# Editing a nanobody against an avidin family protein

A tryptophan on a helical stretch is the bulkiest residue of this site on an avidin family protein, with aspartates and arginines also in the mix. The binder is a nanobody (VHH). Every structure and binding change here comes from computation, not from the lab.

Target sequence: MSIYVSTSSAHVVLERWSIREAGNGQRHFVGFSILDCDGRVSTPIRSFDPVARTGTTASGSTYQLVGRAGHDKDAEYVWSHAAKAWNIETWKDVTQDLVPDWRQGLAVDKPVQDD

Starting nanobody: DVQLVESGGGLVQAGGSLRLSCAASGFTFSDYSMYWGRQAPGKGREWVSGISSDGGRAAYASSVKGRFTISRDNAKNTLYLQMNNLKPEDTALYYCVKKDPSGLPGSDYLLRIDYWGQGTQVTVSS

The predicted pose of the binder on its target:
């Protein structure tokens, strides 16, 4: 059995996403990353357009939230580890506060992938 | 301790099909997205396909899209890869992959530590 550390994309498209606020006031995107095929938790959000549902984060990654907000099992698993690793002892879901129309899905053009 | 045991490889002529299996143990299989990777002779390791923990989402490398199908049976703790219309460039050692949590400073959090099995050889003759 071999152990490796994989790389990930800097442009992130999340489905079944939510926005969570840690006790220190920092906010994070949480959801299923289509390109990573797994749950993903952003570094703190630096900008967010709730109409376009796009944002940038401290790591420099760009985020696009697609479909309606929701719950994703893979994303919850990753969140539980991220919260522990980043010492997030308390948090709340602020999705409805930031995106009042969260129940409406928002389709976004998929990045073109030519190989 | 995590164990990933691949099987189902072999020698096949171009245009043929194979079905790979991966028996997983030592962890709660249904909690994890799972992946297939491969390594061709003289090349680095390549991601091939991934599937969400409940099997509802799948993704494929462009080189195999439309020919390979990933699936899982959570009741049997088994991951599958159906490979159709095989080509000589598909010749590789195929690995079942599990990922564990890891965070790099200043980076998004996702599962990054890859555990790879011993692999099963697929050889496609022309």
């Amino acid at each position: 059995m071999s152990i490796y550390v994989s790389t990930s994309s800097a442009h992130v498209v999340l489905e079944r996403w939510s926005i969570r606020e840690a006790g220190n006031g920092q906010r994070h995107f949480v959801g299923f990353s289509i390109l990573d095929c797994d749950g993903r938790v952003s570094t703190p959000i630096r900008s967010f357009d709730p109409v376009a549902r796009t944002g940038t984060t401290a790591s420099g990654s760009t985020y696009q939230l697609v479909g309606r907000a929701g719950h994703d099992k893979d994303a919850e698993y990753v969140w539980s580890h991220a919260a522990k690793a980043w010492n997030i002892e308390t948090w709340k879901d602020v999705t409805q506060d930031l995106v009042p129309d969260w129940r409406q899905g928002l389709a976004v053009d998929k990045p073109v992938q030519d190989d | 301790d995590v164990q990933l045991v691949e099987s189902g490889g072999g020698l096949v002529q171009a245009g043929g099909s194979l079905r790979l299996s991966c028996a997983a143990s030592g962890f709660t299989f249904s909690d994890y997205s799972m992946y297939w990777g491969r390594q061709a002779p003289g090349k680095g390791r390549e991601w091939v396909s991934g599937i969400s923990s409940d099997g509802g989402r799948a993704a494929y490398a462009s080189s195999v899209k439309g020919r390979f199908t990933i699936s899982r049976d959570n009741a049997k703790n088994t991951l599958y890869l159906q490979m159709n219309n095989l080509k000589p460039e598909d010749t590789a050692l195929y690995y079942c992959v599990k990922k564990d949590p890891s965070g790099l400073p200043g980076s998004d959090y996702l599962l990054r530590i890859d555990y790879w099995g011993q692999g099963t050889q697929v050889t496609v003759s022309s």

Residues are numbered sequentially along each chain, not by an antibody scheme. Each variant edits the nanobody and is compared with the parent, the best design so far.

## 1. R112L

R112, in CDR3, forms a backbone-to-backbone hydrogen bond with target S6. How does R112L look for binding?

Prediction: Unremarkable, with binding about unchanged, so the parent stays. Leucine keeps the bond and packs against S6. A backbone contact probably asks little of the side chain.

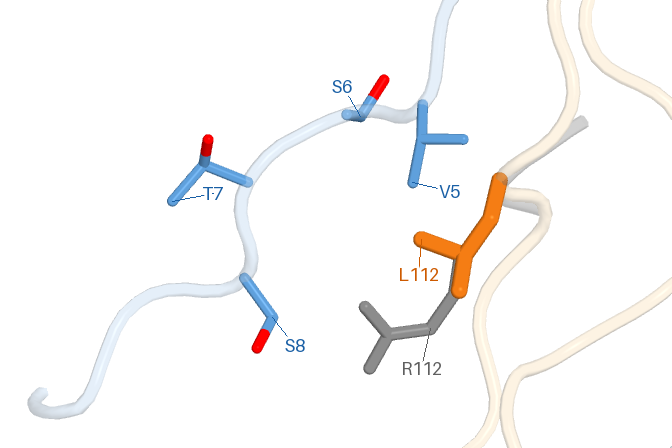
R112L near target S6, with the old side chain gray, the new one orange and target residues blue. In every panel, a dashed line is a polar contact in that particular model; some don't hold up in repeat predictions, and the text doesn't count them.

## 2. S53Y and Y109A

In CDR2, S53 hydrogen-bonds to target D74 through both backbone and side chain. In CDR3, Y109 only grazes target G39, R40 and V41. Does the S53Y, Y109A variant hold on more tightly?

Prediction: Seemingly not; its grip loosens greatly, and it is dropped. No reliable pose emerges, and this variant cannot separate the two edits.

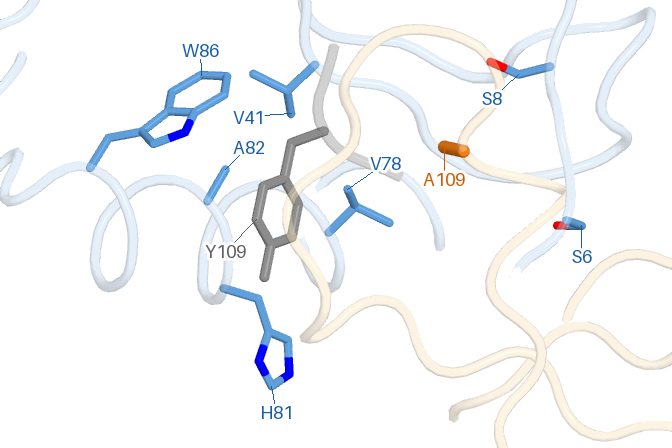
Y109A laid onto the parent's pose, near target V41, H81 and W86.

## 3. I51F and R57M

Both sit in CDR2. I51 brushes target C37, while R57 packs against target E15 and F32, salt-bridges to E15 and lies near the like-charged R16. Does I51F with R57M raise, lower or preserve binding?

Prediction: Lowers it sharply, leaving no trustworthy pose. Methionine cannot form the salt bridge, but the bulkier F51 could equally be responsible. The parent stays.

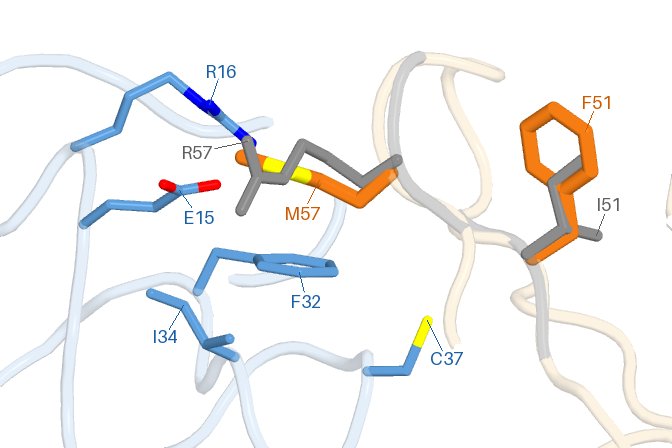
R57M and I51F laid onto the parent's pose, near target E15, F32 and C37.

## 4. S53Y

This time only S53, the partner of target D74, changes. How does S53Y look for binding?

Prediction: Very poor; binding deteriorates steeply, and the edit is discarded. Again the placement is uncertain, so S53Y suffices to explain variant 2. The ring probably cannot fit where serine meets D74.

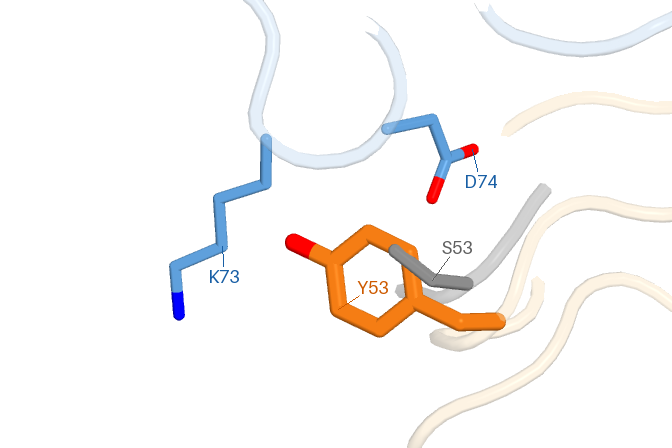
S53Y beside target K73 and D74.

## 5. D108Y

CDR3's D108 salt-bridges to target R40, packs against S42 and Y63, and hydrogen-bonds to S59, Y63 and the T43 backbone. Does the D108Y variant grip more tightly?

Prediction: Seemingly not; its hold loosens, and the parent stays. The pose shifts, Y108 rests on target P44, and binder Y35 loses its bonds to target C37 and D38. This polar patch likely needs a compact, negative hydrogen-bond acceptor.

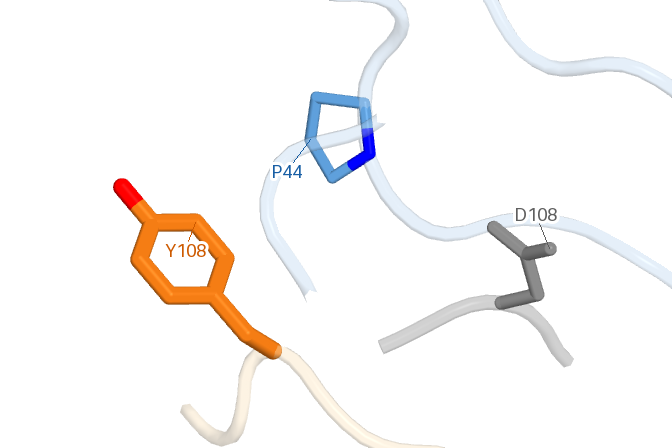
D108Y near target P44, with the old binder laid onto the new pose.

## 6. R57W and Y115S

R57 contacts target E15 and F32, and CDR3's Y115 lies against target M1 and I3. Does R57W with Y115S raise, lower or preserve binding?

Prediction: Lowers it greatly, with no dependable pose, so neither edit is kept. Losing the salt bridge, losing the tyrosine's packing, or both could be the cause.

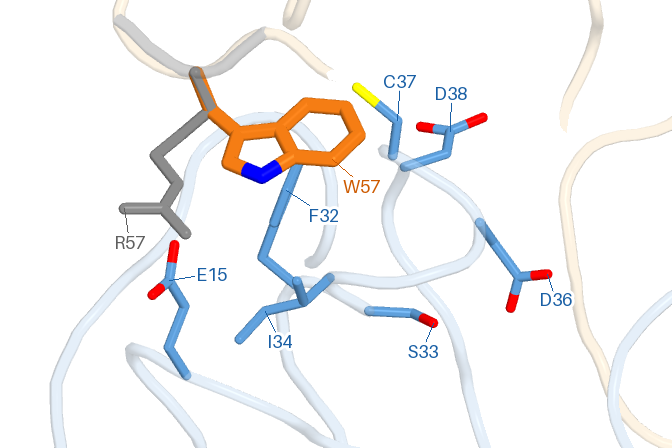
R57W laid onto the parent's pose, near target E15 and F32.

## 7. Y109M

Y109 makes only glancing contact with target G39, R40 and V41. How does Y109M look for binding?

Prediction: Poor; binding deteriorates, and tyrosine stays. Yet methionine packs against target V78, A82 and W86 and forms a backbone bond with V41. These contacts do not explain the decline.

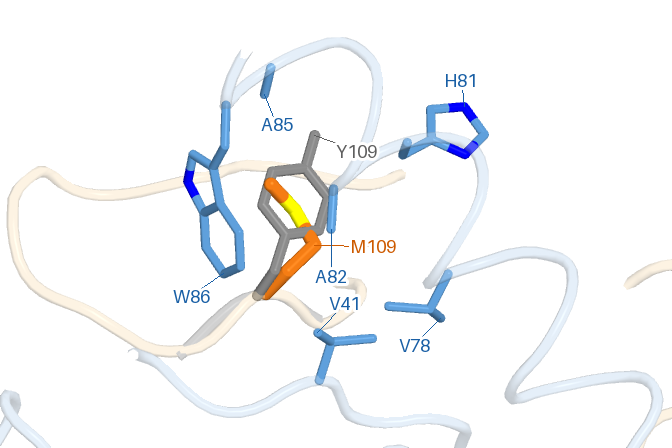
Y109M among target V41, V78, A82 and W86.

## 8. Y32R

In CDR1, Y32 packs against target Y77 and hydrogen-bonds to it. Does the Y32R variant hold on more tightly?

Prediction: Seemingly yes, and it becomes the parent. Arginine keeps both interactions, and binder L111 now also touches Y77. A positive side chain may suit the aromatic ring, though the similar contacts leave the reason uncertain.

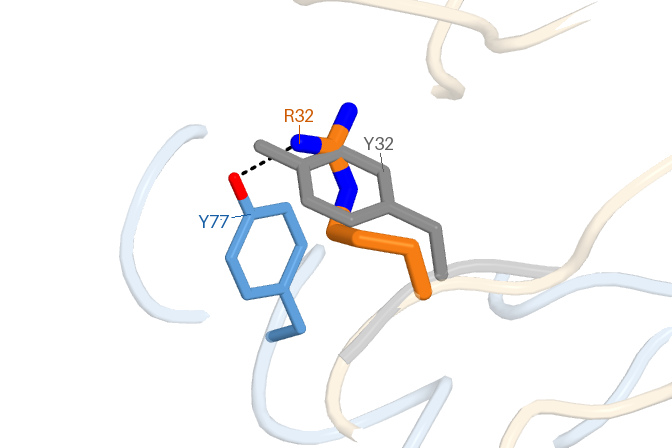
Y32R against target Y77.

## 9. Y109W

In the new parent, Y109 packs against target H81, A82, A85 and W86 and shares a backbone bond with V41. Does Y109W raise, lower or preserve binding?

Prediction: Lowers it, so the parent stays. Tryptophan keeps these contacts. Binder S33 and Y35 lose hydrogen bonds to target D38 while binder L111 gains one, so the larger ring may be nudging its neighbours.

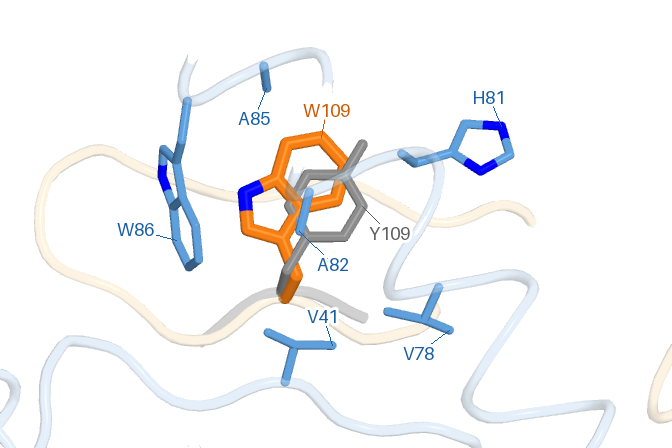
Y109W among target H81, A82, A85 and W86.

## 10. S53T

S53 still hydrogen-bonds to target D74. How does S53T, which adds a methyl group, look for binding?

Prediction: Very poor; binding falls steeply, and serine stays. Threonine only skims target K73 and D74, and binder S30 loses its backbone bond to K73. Together with S53Y, this suggests there is no room beyond serine.

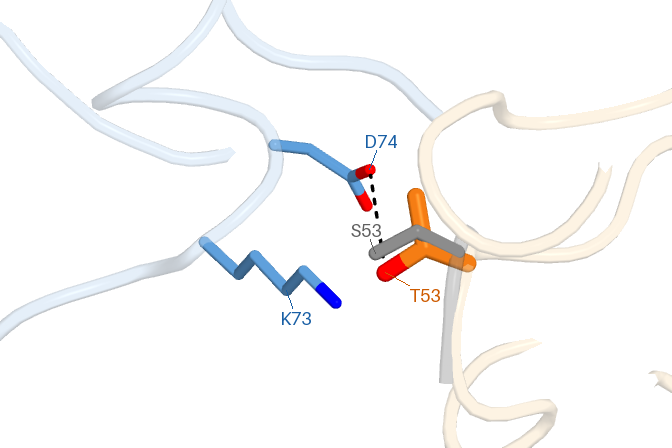
S53T beside target K73 and D74.

## 11. D31Q

CDR1's D31 forms a salt bridge with target K73. Does the D31Q variant grip more tightly?

Prediction: Seemingly not; its grip loosens, and it is set aside. Glutamine scarcely reaches K73, and binder S30's bond to that lysine goes too. The negative charge may help position CDR1.

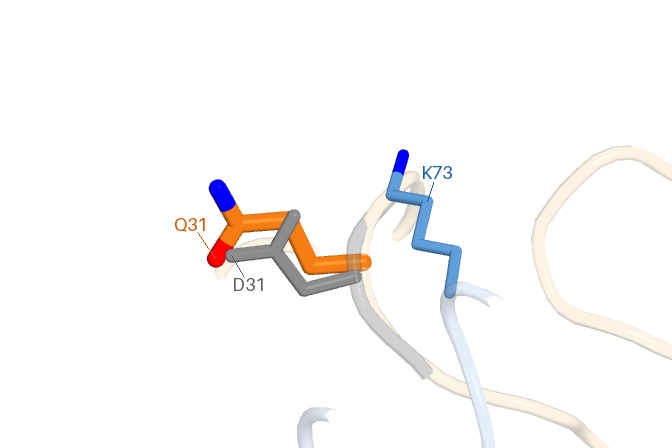
D31Q near target K73.

## 12. D114E

D114, in CDR3, rests against target Y4. Does D114E raise, lower or preserve binding?

Prediction: Roughly preserves it, so the parent stays. Glutamate packs against target Y4 and S6 and forms a backbone bond with Y4. Side-chain length seems to matter little here.

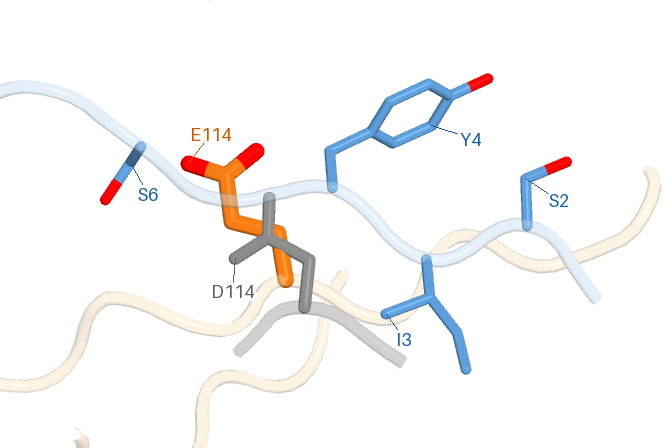
D114E along target Y4 and S6.

## 13. D31T

The parent's D31 pairs with target K73. How does D31T look for binding?

Prediction: Poor; binding deteriorates, and aspartate stays. Threonine just brushes target D74. As with glutamine, both the salt bridge and binder S30's bond to K73 disappear, again suggesting a role for the charge.

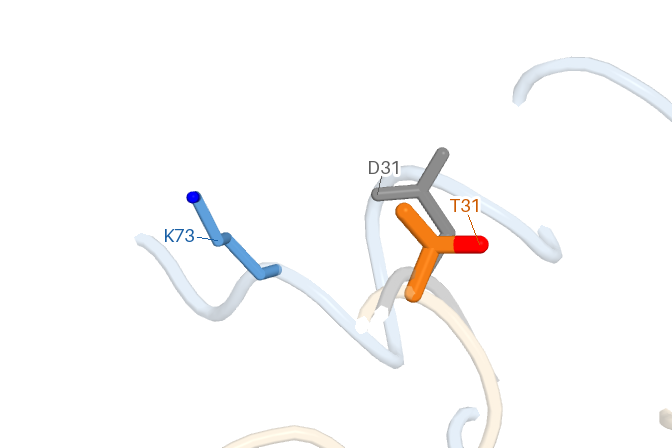
D31T near target K73.

## 14. Y109W and L110K

In CDR3, Y109 contacts target V41, H81, A82, A85 and W86, while L110 lies against target D36. Does the Y109W, L110K variant hold on more tightly?

Prediction: Seemingly yes, and both edits enter the parent. W109 keeps the tyrosine's contacts. K110 salt-bridges to D36 and packs against target R40 despite their like charges. Binder D31 loses its salt bridge, and binder S33 and Y35 lose their bonds to target D38.

Because Y109W alone is predicted to weaken the same parent, adding lysine makes the difference, probably by giving D36 a charged partner. L110K is not tested alone.

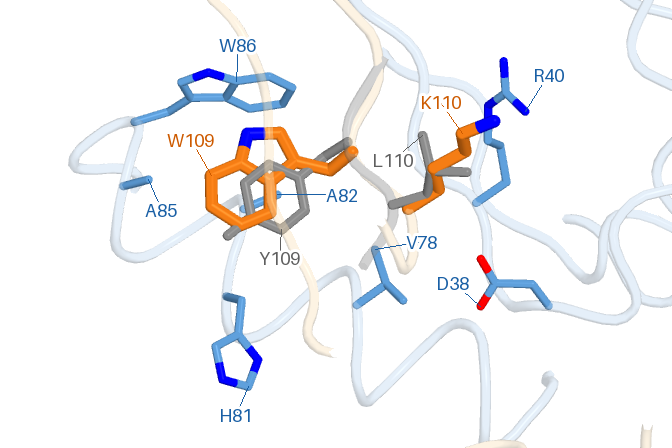
Y109W and L110K near target D38, R40, H81 and W86.

## 15. L104P

L104, in CDR3, has no consistent contact with the target. Does L104P raise, lower or preserve binding?

Prediction: Raises it, and the edit is carried forward. Proline makes no lasting contact either, so contacts do not explain the gain. It may stiffen the loop in a useful shape.

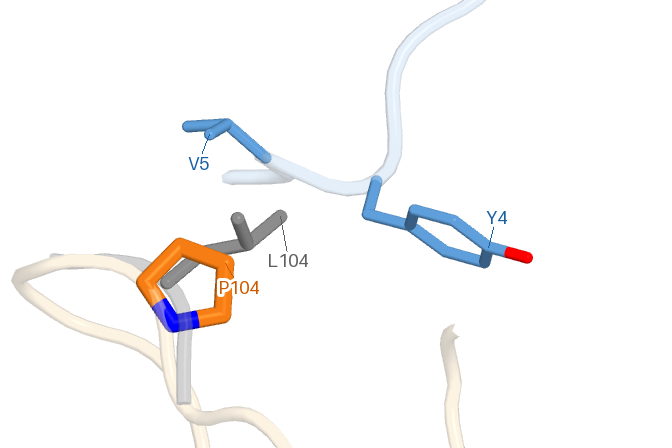
L104P shown with target Y4 and V5.

## 16. S30Y

CDR1's S30 hydrogen-bonds to target K73 through its backbone. How does S30Y look for binding?

Prediction: Unremarkable, with binding much the same, so the parent stays. Tyrosine keeps the bond, presumably because it does not involve the side chain.

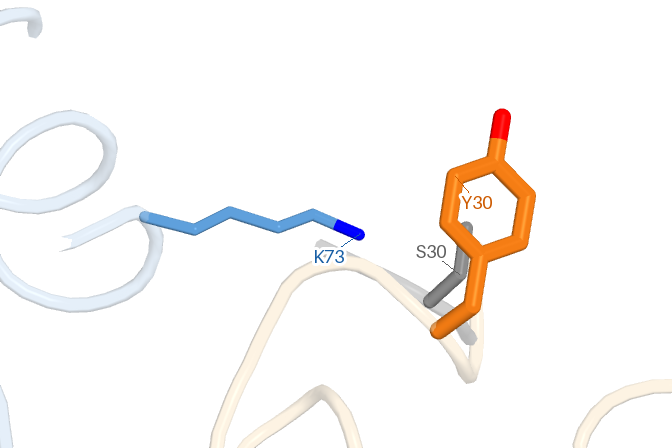
S30Y beside target K73.

## What does this target want?

The best design is variant 15, carrying Y32R, L104P, Y109W and L110K. Its predicted binding is far better than the start's, with a confidently modelled interface.

Final nanobody: DVQLVESGGGLVQAGGSLRLSCAASGFTFSDRSMYWGRQAPGKGREWVSGISSDGGRAAYASSVKGRFTISRDNAKNTLYLQMNNLKPEDTALYYCVKKDPSGPPGSDWKLRIDYWGQGTQVTVSS

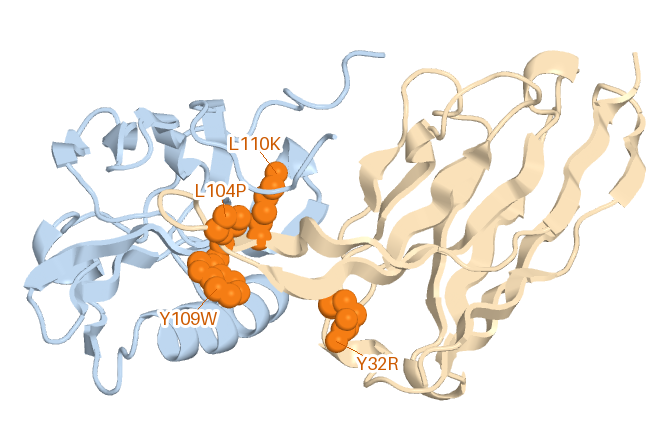
The final complex, with the target pale blue, the binder pale orange and the changed side chains as orange spheres.

The predictions favor a small serine at binder position 53 against target D74, and aspartate at 108 against target R40, T43 and Y63. They favor arginine at 32 beside target Y77, lysine at 110 facing target D36, and proline at 104 within CDR3. Binder position 109 lies against target H81, A82, A85 and W86, where tyrosine beats methionine and tryptophan is favored only alongside K110.

Aspartate at 31 is preferred to the neutral residues tried, although the final design lacks its salt bridge. Binder R57 is worth keeping by target E15 and F32, though it is never edited alone. Binder positions 30, 112 and 114 tolerate the edits tried.

The predictions argue against enlarging S53, replacing D108 with an aromatic ring, and assuming that more contacts mean tighter binding.